User: Which surface of the DUF493 domain-containing protein from a Planctomycetota bacterium does this antibody Fv cover?

Target: MPALVEPLDGRPDIEYPCRWRYRVIGRDGLTLRAVVATLLGDREYTVADGNTSRSGKYRSIDLNVLVPDEDTRLSIFYQLSWHEDVAFVL

Starting design: VH: EVQLVESGGGLVQPGGSLRLSCAASGFKSTKYILHWVRQAPGKGLEWVASIRISMVTTYYADSVKGRFTISADTSKNTAYLQMNSLRAEDTAVYYCARGPPKAIPGALAYWGQGTLVTVSS VL: DIQMTQSPSSLSASVGDRVTITCRASQSTSFFAAWYQQKPGKAPKLLIYSFLRLQSGVPSRFSGSRSGTDFTLTISSLQPEDFATYYCQQPEKGILTFGQGTKVEIK

Structure prediction before any mutation:
Amino acid sequence: MPALVEPLDGRPDIEYPCRWRYRVIGRDGLTLRAVVATLLGDREYTVADGNTSRSGKYRSIDLNVLVPDEDTRLSIFYQLSWHEDVAFVL
Amino acid sequence: EVQLVESGGGLVQPGGSLRLSCAASGFKSTKYILHWVRQAPGKGLEWVASIRISMVTTYYADSVKGRFTISADTSKNTAYLQMNSLRAEDTAVYYCARGPPKAIPGALAYWGQGTLVTVSS
Amino acid sequence: DIQMTQSPSSLSASVGDRVTITCRASQSTSFFAAWYQQKPGKAPKLLIYSFLRLQSGVPSRFSGSRSGTDFTLTISSLQPEDFATYYCQQPEKGILTFGQGTKVEIK
């Protein structure tokens, strides 16, 4: 799995296109899937249900996206991260 | 008509506390991200804190962590900034702001008029 | 943390001049730069979002562009109402970062 943009020992060389995983965390899995579908449109991706938090307050989905370059990878990260129905993106 | 109105500013001594309010009206959705941005006299804009209303997820600038708490009461369409352990460098006009109806990273389309907080002995 | 270095810090210009303001980010956050105009005693006003898109009601003499981590605001023909302070801004992971501002003054 490709590392996030802050690797421990330096910047990895990421070869594009590649598949990138985002863990999207929010209150409701169906809402998260709708957010992803609207954002990604016809882009190639898969979505799987993730965990429920220990408190039961949060749900996650695991999003795998074929990204062509760094700008697209970061754009998806920021658009998800700043969505009102998304708590965190990992 | 969409409107944000800040209140609660005033004069306070160093070490004191103050609570700011940001009342929203004219918005159709209760789901939003609200931000506090401050501006010291003659200085630039500084982001302070944000809250995702529906997620109750909060973020703070390093300069205010541990001293300020952002919160919201959705039944009143109002967000709050509780400011404790105030310092002279917290003197600023405090604006509340929020993004457009569509989530656009970082864009602050709506701003209140600002409320002045003065921290002085 | 992303640092935003805005240049110049101030400039003097005449009505009709072409004005360019640059904002350099210390690292990439993709496309999501915004530009704000602020007049004395007023709240900031969003001009441009996503580095090139004009906010509703903003005159077409304002434009934005990007080259790498450099973002540029251009005013093609400065008008009297454009004398103000301009701020760039980018999102970061969980936070917002503003540039220090550029004051555009009458020459």
């Amino acid at each position: 799995m490709p590392a996030l943009v802050e690797p421990l020992d330096g910047r990895p060389d990421i070869e594009y296109p590649c598949r990138w995983r985002y863990r999207v965390i929010g209150r409701d899995g169906l809402t998260l899937r709708a957010v992803v579908a609207t954002l990604l449109g016809d882009r190639e991706y898969t979505v799987a249900d993730g965990n429920t938090s220990r408190s039961g307050k949060y749900r996650s989905i695991d999003l795998n996206v074929l990204v062509p370059d760094e700008d697209t990878r970061l754009s998806i990260f920021y658009q998800l991260s700043w969505h009102e129905d998304v708590a965190f993106v990992l | 008509e969409v409107q944000l109105v800040e209140s609660g500013g005033g004069l306070v001594q160093p070490g004191g506390s103050l609570r700011l309010s940001c009342a929203a009206s004219g918005f159709k959705s209760t789901k939003y991200i609200l931000h506090w941005v401050r501006q010291a006299p003659g200085k630039g804009l500084e982001w302070v804190a944000s809250i995702r209303i529906s997620m109750v997820t909060t973020y703070y600038a390093d300069s205010v962590k541990g001293r300020f708490t952002i919160s919201a009461d959705t039944s009143k369409n109002t967000a709050y900034l509780q400011m404790n352990s105030l310092r002279a460098e917290d003197t600023a006009v405090y604006y509340c702001a929020r993004g457009p109806p569509k989530a656009i990273p970082g864009a602050l389309a709506y701003w209140g008029q600002g409320t002045l907080v003065t921290v002085s002995s | 943390d992303i640092q935003m270095t805005q240049s110049p810090s101030s400039l003097s210009a005449s009505v009709g001049d072409r004005v360019t303001i640059t904002c350099r980010a210390s690292q990439s956050t993709s496309f999501f730069a915004a530009w704000y105009q602020q007049k004395p005693g007023k709240a900031p006003k969003l001009l441009i979002y996503s580095f090139l898109r004009l906010q509703s009601g903003v005159p077409s003499r304002f434009s934005g562009s990007r080259s790498g981590t450099d973002f540029t605001l251009t005013i093609s023909s400065l008008q009297p109402e454009d004398f103000a302070t301009y701020y760039c801004q980018q999102p970061e992971k969980g936070i917002l970062t503003f540039g220090q501002g550029t004051k555009v003054e009458i020459k």

Reply: Mainly a helix and the loop and strand after it. Target Trp82 lies among VH Ile33, His35 and Pro105 and VL Pro91 and Leu96. CDR-L1 follows the helix, while CDR-H2 meets the stretch from target Glu84 to Phe88. Numbering is sequential along each chain. All structures and outcomes here are computed, with no experimental confirmation.

User: With the starting design as the baseline, what's the likely effect of tyrosine in place of VH Met55 plus leucine in place of VL Pro91?

Reply: A predicted loss in binding. Met55 rests against target Gly26, Arg27 and Asp85 through Ala87, and Pro91 against target Tyr78 and Trp82. The variant cannot be placed reliably, and neither mutation can be singled out.

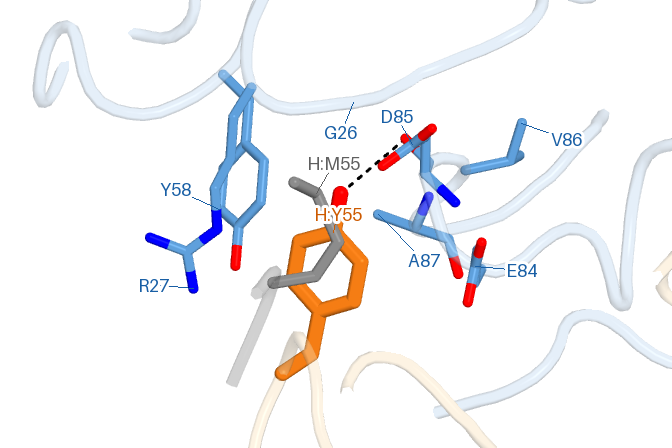
Tyrosine in place of VH Met55 near target Arg27 and Tyr58, with the old side chain gray, the new orange and target residues blue. Throughout, dashed lines are the polar contacts of just the one model drawn; the description keeps to bonds found in a majority of the models.

User: Describe the change in predicted affinity with serine in place of VH Lys31.

Reply: Predicted affinity falls. The lysine touches target Glu84 and forms a salt bridge with Asp85. Serine's contacts are uncertain, but losing a positive charge beside these acids is a plausible cause.

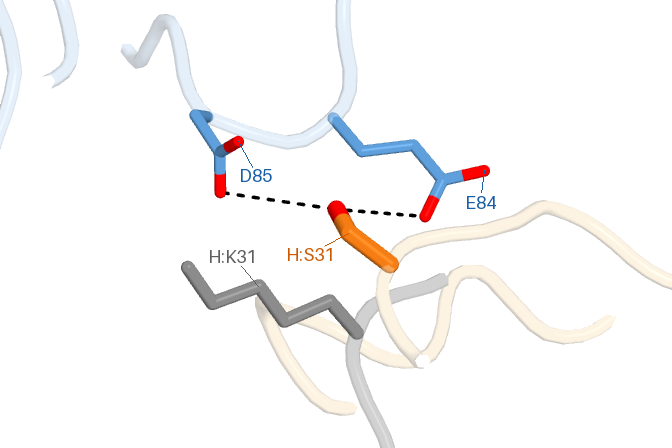
Serine in place of VH Lys31, beside target Glu84 and Asp85.

User: True or false: with tyrosine in place of VH Lys31 and tryptophan in place of VH Ile33, predicted binding matches the baseline.

Reply: False; it is predicted to bind less well. This removes the same charge and enlarges a neighbor of target Trp82. Crowding may contribute, though no dependable structure shows it.

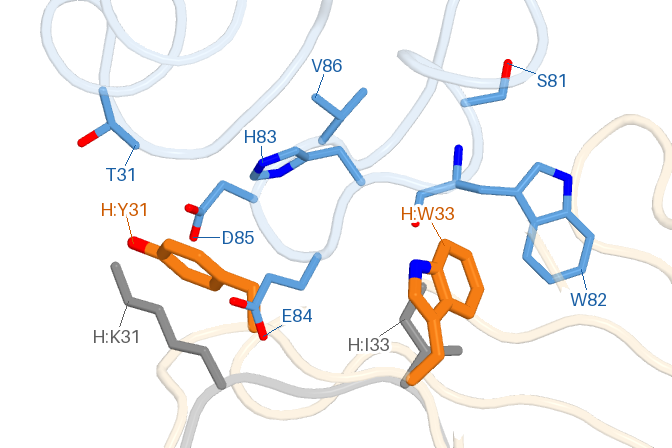
Tyrosine in place of VH Lys31 and tryptophan in place of VH Ile33, overlaid on the baseline pose near target Trp82 and Asp85.

User: How's binding affected by aspartate in place of VL Lys93?

Reply: Negatively, in the prediction. Lysine's long chain lies against target Phe77, which a short acid may cover poorly. The new arrangement is unresolved.

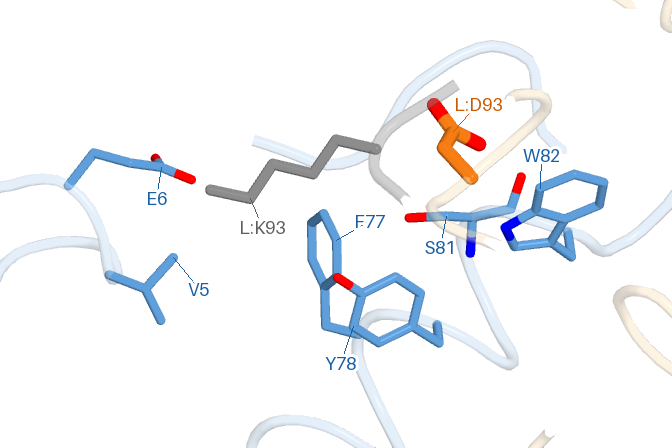
Aspartate in place of VL Lys93, overlaid on the baseline pose near target Phe77.

User: What's the likely effect of tyrosine in place of VH Met55 with alanine in place of VH Pro105?

Reply: Binding is predicted to weaken. The proline meets target Tyr78, Gln79 and Trp82, and alanine offers less surface and rigidity. The variant's placement is unclear, and since neither step tests Tyr55 alone, its share is unknown.

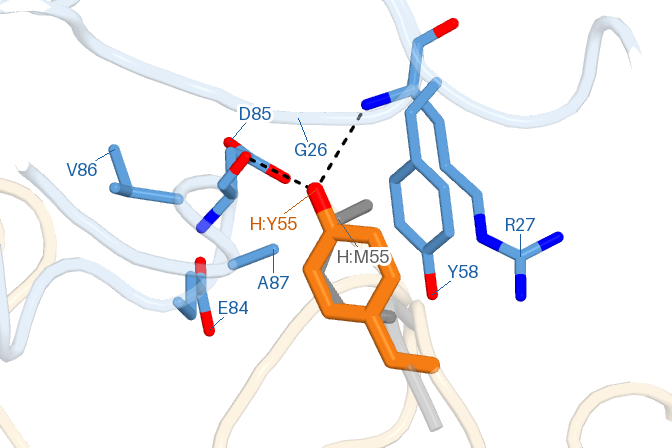
Tyrosine in place of VH Met55, near target Arg27, Tyr58 and Asp85.

User: Describe what threonine in place of VL Ser30 does to predicted affinity.

Reply: Predicted affinity drops. Serine sits against target Leu74, where an added methyl group may fit badly, but there is no trustworthy pose to check.

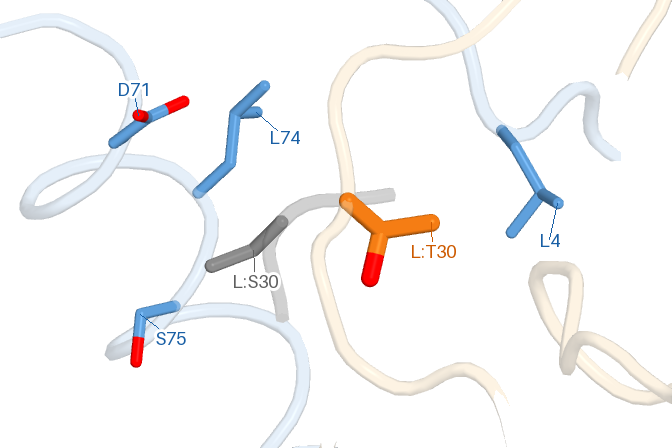
Threonine in place of VL Ser30, beside target Leu74.

User: True or false: asparagine in place of VH Gly106 plus proline in place of VL Leu96 changes predicted binding.

Reply: True; predicted binding weakens. Gly106 grazes target Trp82, and Leu96 presses against it. Either mutation could reshape its loop, though the resulting contacts are unknown.

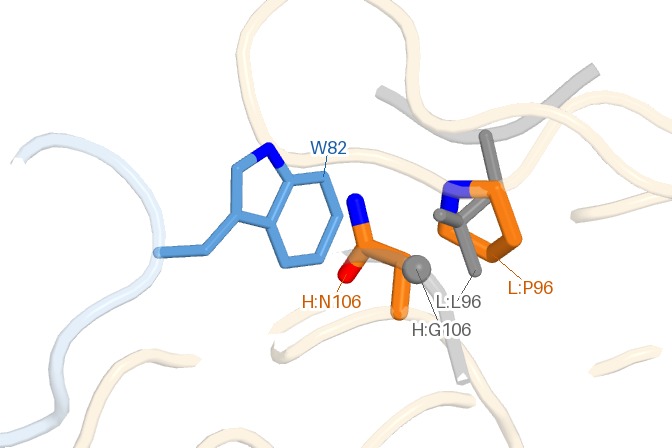
Proline in place of VL Leu96 and asparagine in place of VH Gly106, overlaid on the baseline pose around target Trp82.

User: How's binding affected by lysine in place of VH Arg52?

Reply: Very positively, by the prediction, and this becomes the baseline. Lysine keeps arginine's hydrogen bonds to the backbone of target Ser81 and Val86. Meanwhile, VH Thr57 gains contact with target Ala87, and VL Ile95 with target Trp82. The slimmer cation may let the surfaces settle closer.

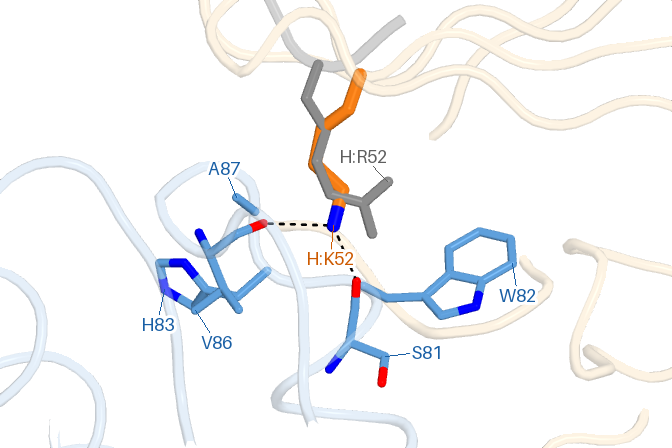
Lysine in place of VH Arg52, near target Ser81 and Val86.

User: What's the likely effect of threonine in place of VL Ile95?

Reply: No real change is predicted, so isoleucine stays. Threonine only brushes target Trp82, and VH Thr57 loses its packing against target Ala87. Those two contacts therefore seem insufficient to explain the previous gain.

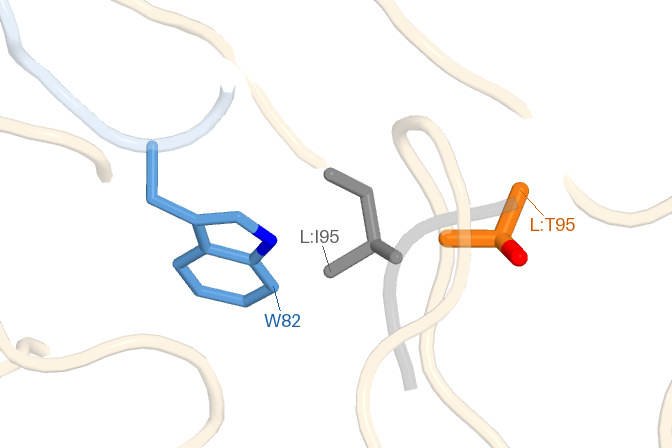
Threonine in place of VL Ile95, beside target Trp82.

User: Describe the change in predicted affinity with glutamate in place of VH Gly106.

Reply: Predicted affinity falls sharply. No reliable complex emerges, but this spot at the edge of target Trp82 may need glycine's small size or flexibility. That would also fit the asparagine step.

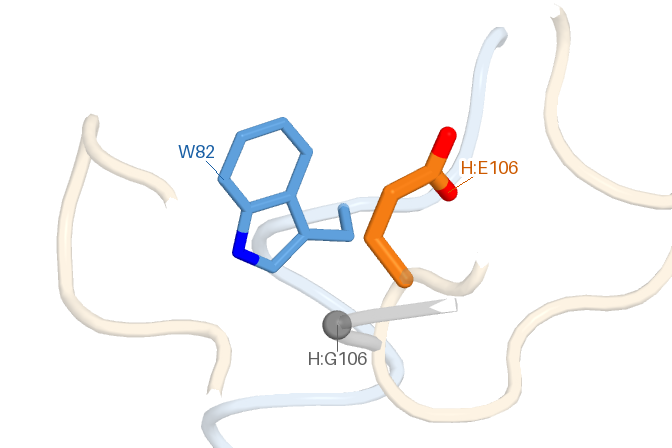
Glutamate in place of VH Gly106, beside target Trp82.

User: True or false: with threonine in place of VH Pro105, predicted binding matches the baseline.

Reply: False; it is expected to bind far less well. Proline's ring probably both shapes the loop and fits against target Tyr78, Gln79 and Trp82, consistent with the alanine step. Where threonine would sit is uncertain.

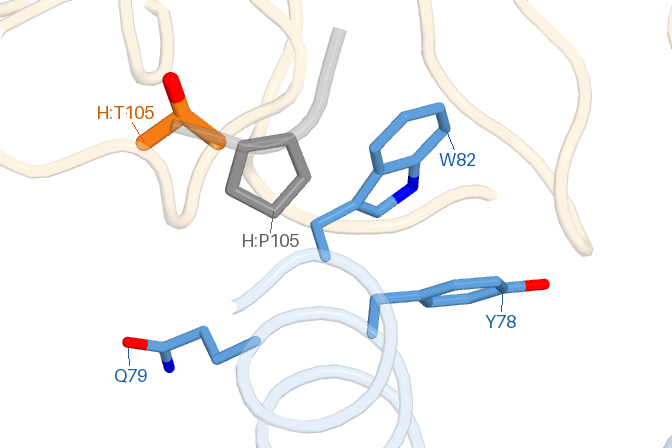
Threonine in place of VH Pro105, near target Tyr78, Gln79 and Trp82.

User: How's binding affected by serine in place of VH Lys31 together with threonine in place of VL Ser30?

Reply: Very negatively, as modelled. The salt bridge to target Asp85 becomes a hydrogen bond. Ser30 rests on target Tyr78 in this baseline, whereas threonine only skims target Leu74. Some packing is gained elsewhere, but hydrogen bonds from VH Ser54 to target Glu84 and VL Ser28 to target Glu70 disappear. Each mutation also loses alone in the starting design, so both may contribute.

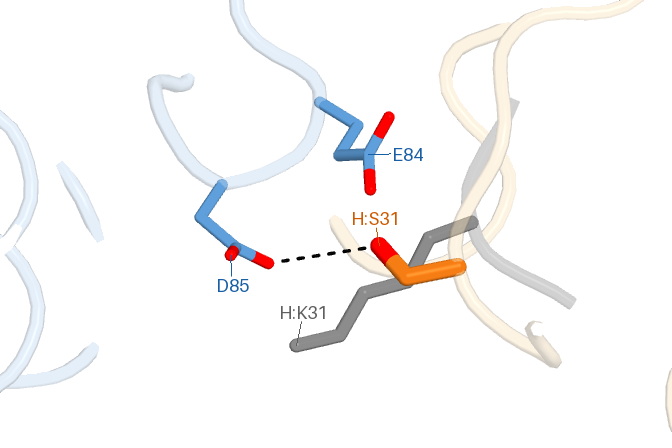
Serine in place of VH Lys31, near target Glu84 and Asp85.

User: What's the likely effect of tryptophan in place of VH Lys52 with arginine in place of VL Ser28?

Reply: A large loss in binding is expected. The step replaces the amine bonding to target Ser81 and Val86, and the serine bonding to target Glu70. Tryptophan may be too bulky, but without a credible pose or separate tests, the cause stays open.

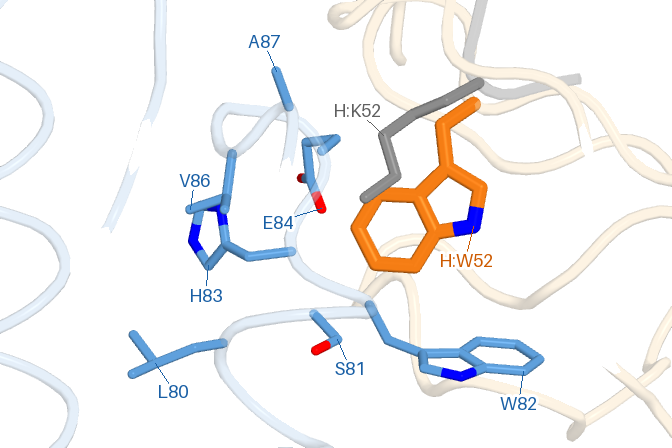
Tryptophan in place of VH Lys52, overlaid on the baseline pose near target Ser81 and Val86.

User: Describe the change in predicted affinity with lysine in place of VH Ser54 and phenylalanine in place of VH Met55.

Reply: Predicted affinity rises, and both join the baseline. Position 54 trades hydrogen bonds with target Arg27 and Glu84 for a salt bridge to Asp85. Phenylalanine keeps methionine's contacts and adds packing against target Gly26 and Tyr58. VH Lys31 gives up its Asp85 bridge and Glu84 packing, pairing with Glu84's charge instead, and VH Thr57 loses packing against target Ala87. The new charge, the flat ring or both could explain the gain.

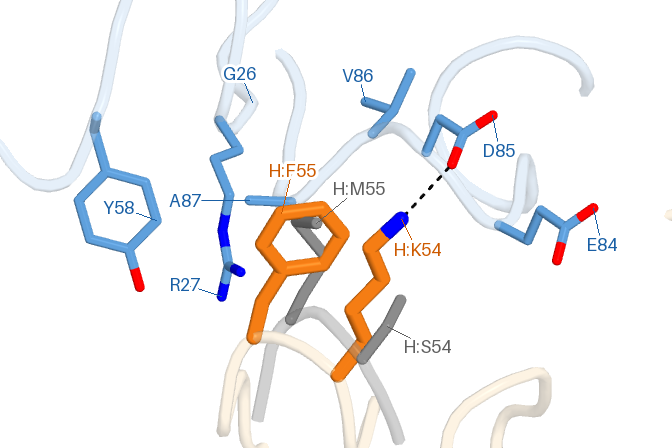
Phenylalanine in place of VH Met55 and lysine in place of VH Ser54, near target Gly26, Tyr58 and Asp85.

User: True or false: methionine in place of VL Thr29 changes predicted binding.

Reply: True; predicted binding weakens, so threonine stays. Both residues only graze target Leu74, with methionine also brushing Asp71. Neighboring VL Ser30 loses its packing against Leu74, suggesting an indirect cost.

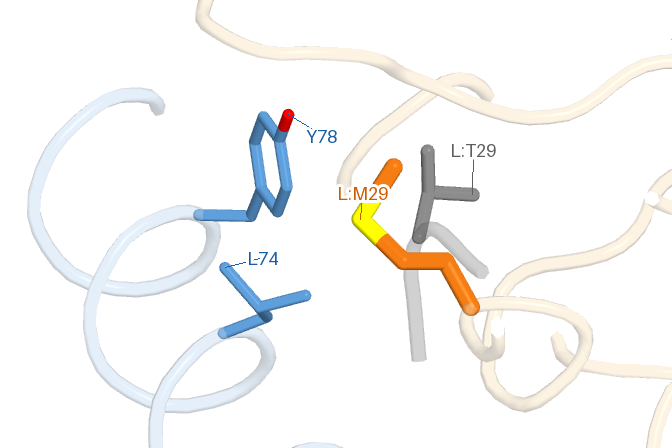
Methionine in place of VL Thr29, near target Leu74 and Tyr78.

User: Which design comes out best overall?

Reply: The one carrying VH Lys52, Lys54 and Phe55. It is predicted to bind far better than the start, with moderate confidence in the interface.

Final design: VH: EVQLVESGGGLVQPGGSLRLSCAASGFKSTKYILHWVRQAPGKGLEWVASIKIKFVTTYYADSVKGRFTISADTSKNTAYLQMNSLRAEDTAVYYCARGPPKAIPGALAYWGQGTLVTVSS VL: DIQMTQSPSSLSASVGDRVTITCRASQSTSFFAAWYQQKPGKAPKLLIYSFLRLQSGVPSRFSGSRSGTDFTLTISSLQPEDFATYYCQQPEKGILTFGQGTKVEIK

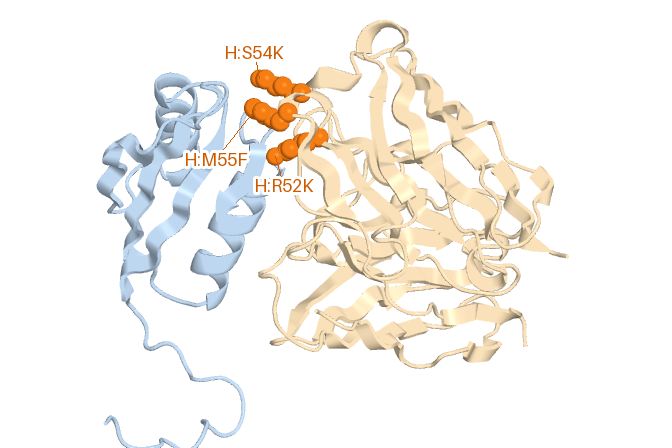
The final complex, with the target pale blue, the binder pale orange and side chains that differ from the start as orange spheres.

User: What does this target want from a binder?

Reply: The predictions favor lysine at VH 52, the clearest single improvement, ultimately bonding to the backbone of target Ser81, His83 and Val86. They favor positive charge at VH 31 facing target Glu84 and Asp85, and the pairing of VH Lys54 with Phe55, whose ring lies by target Gly26 and Tyr58.

Around target Tyr78 and Trp82, they favor keeping the largely nonpolar cradle of VH Ile33, His35 and Pro105 with VL Phe32, Pro91 and Leu96, though only Pro105 is tested alone. VL 95 tolerates threonine. They disfavor a large side chain at VH Gly106, extra bulk at VL Thr29 or Ser30, and aspartate at VL 93.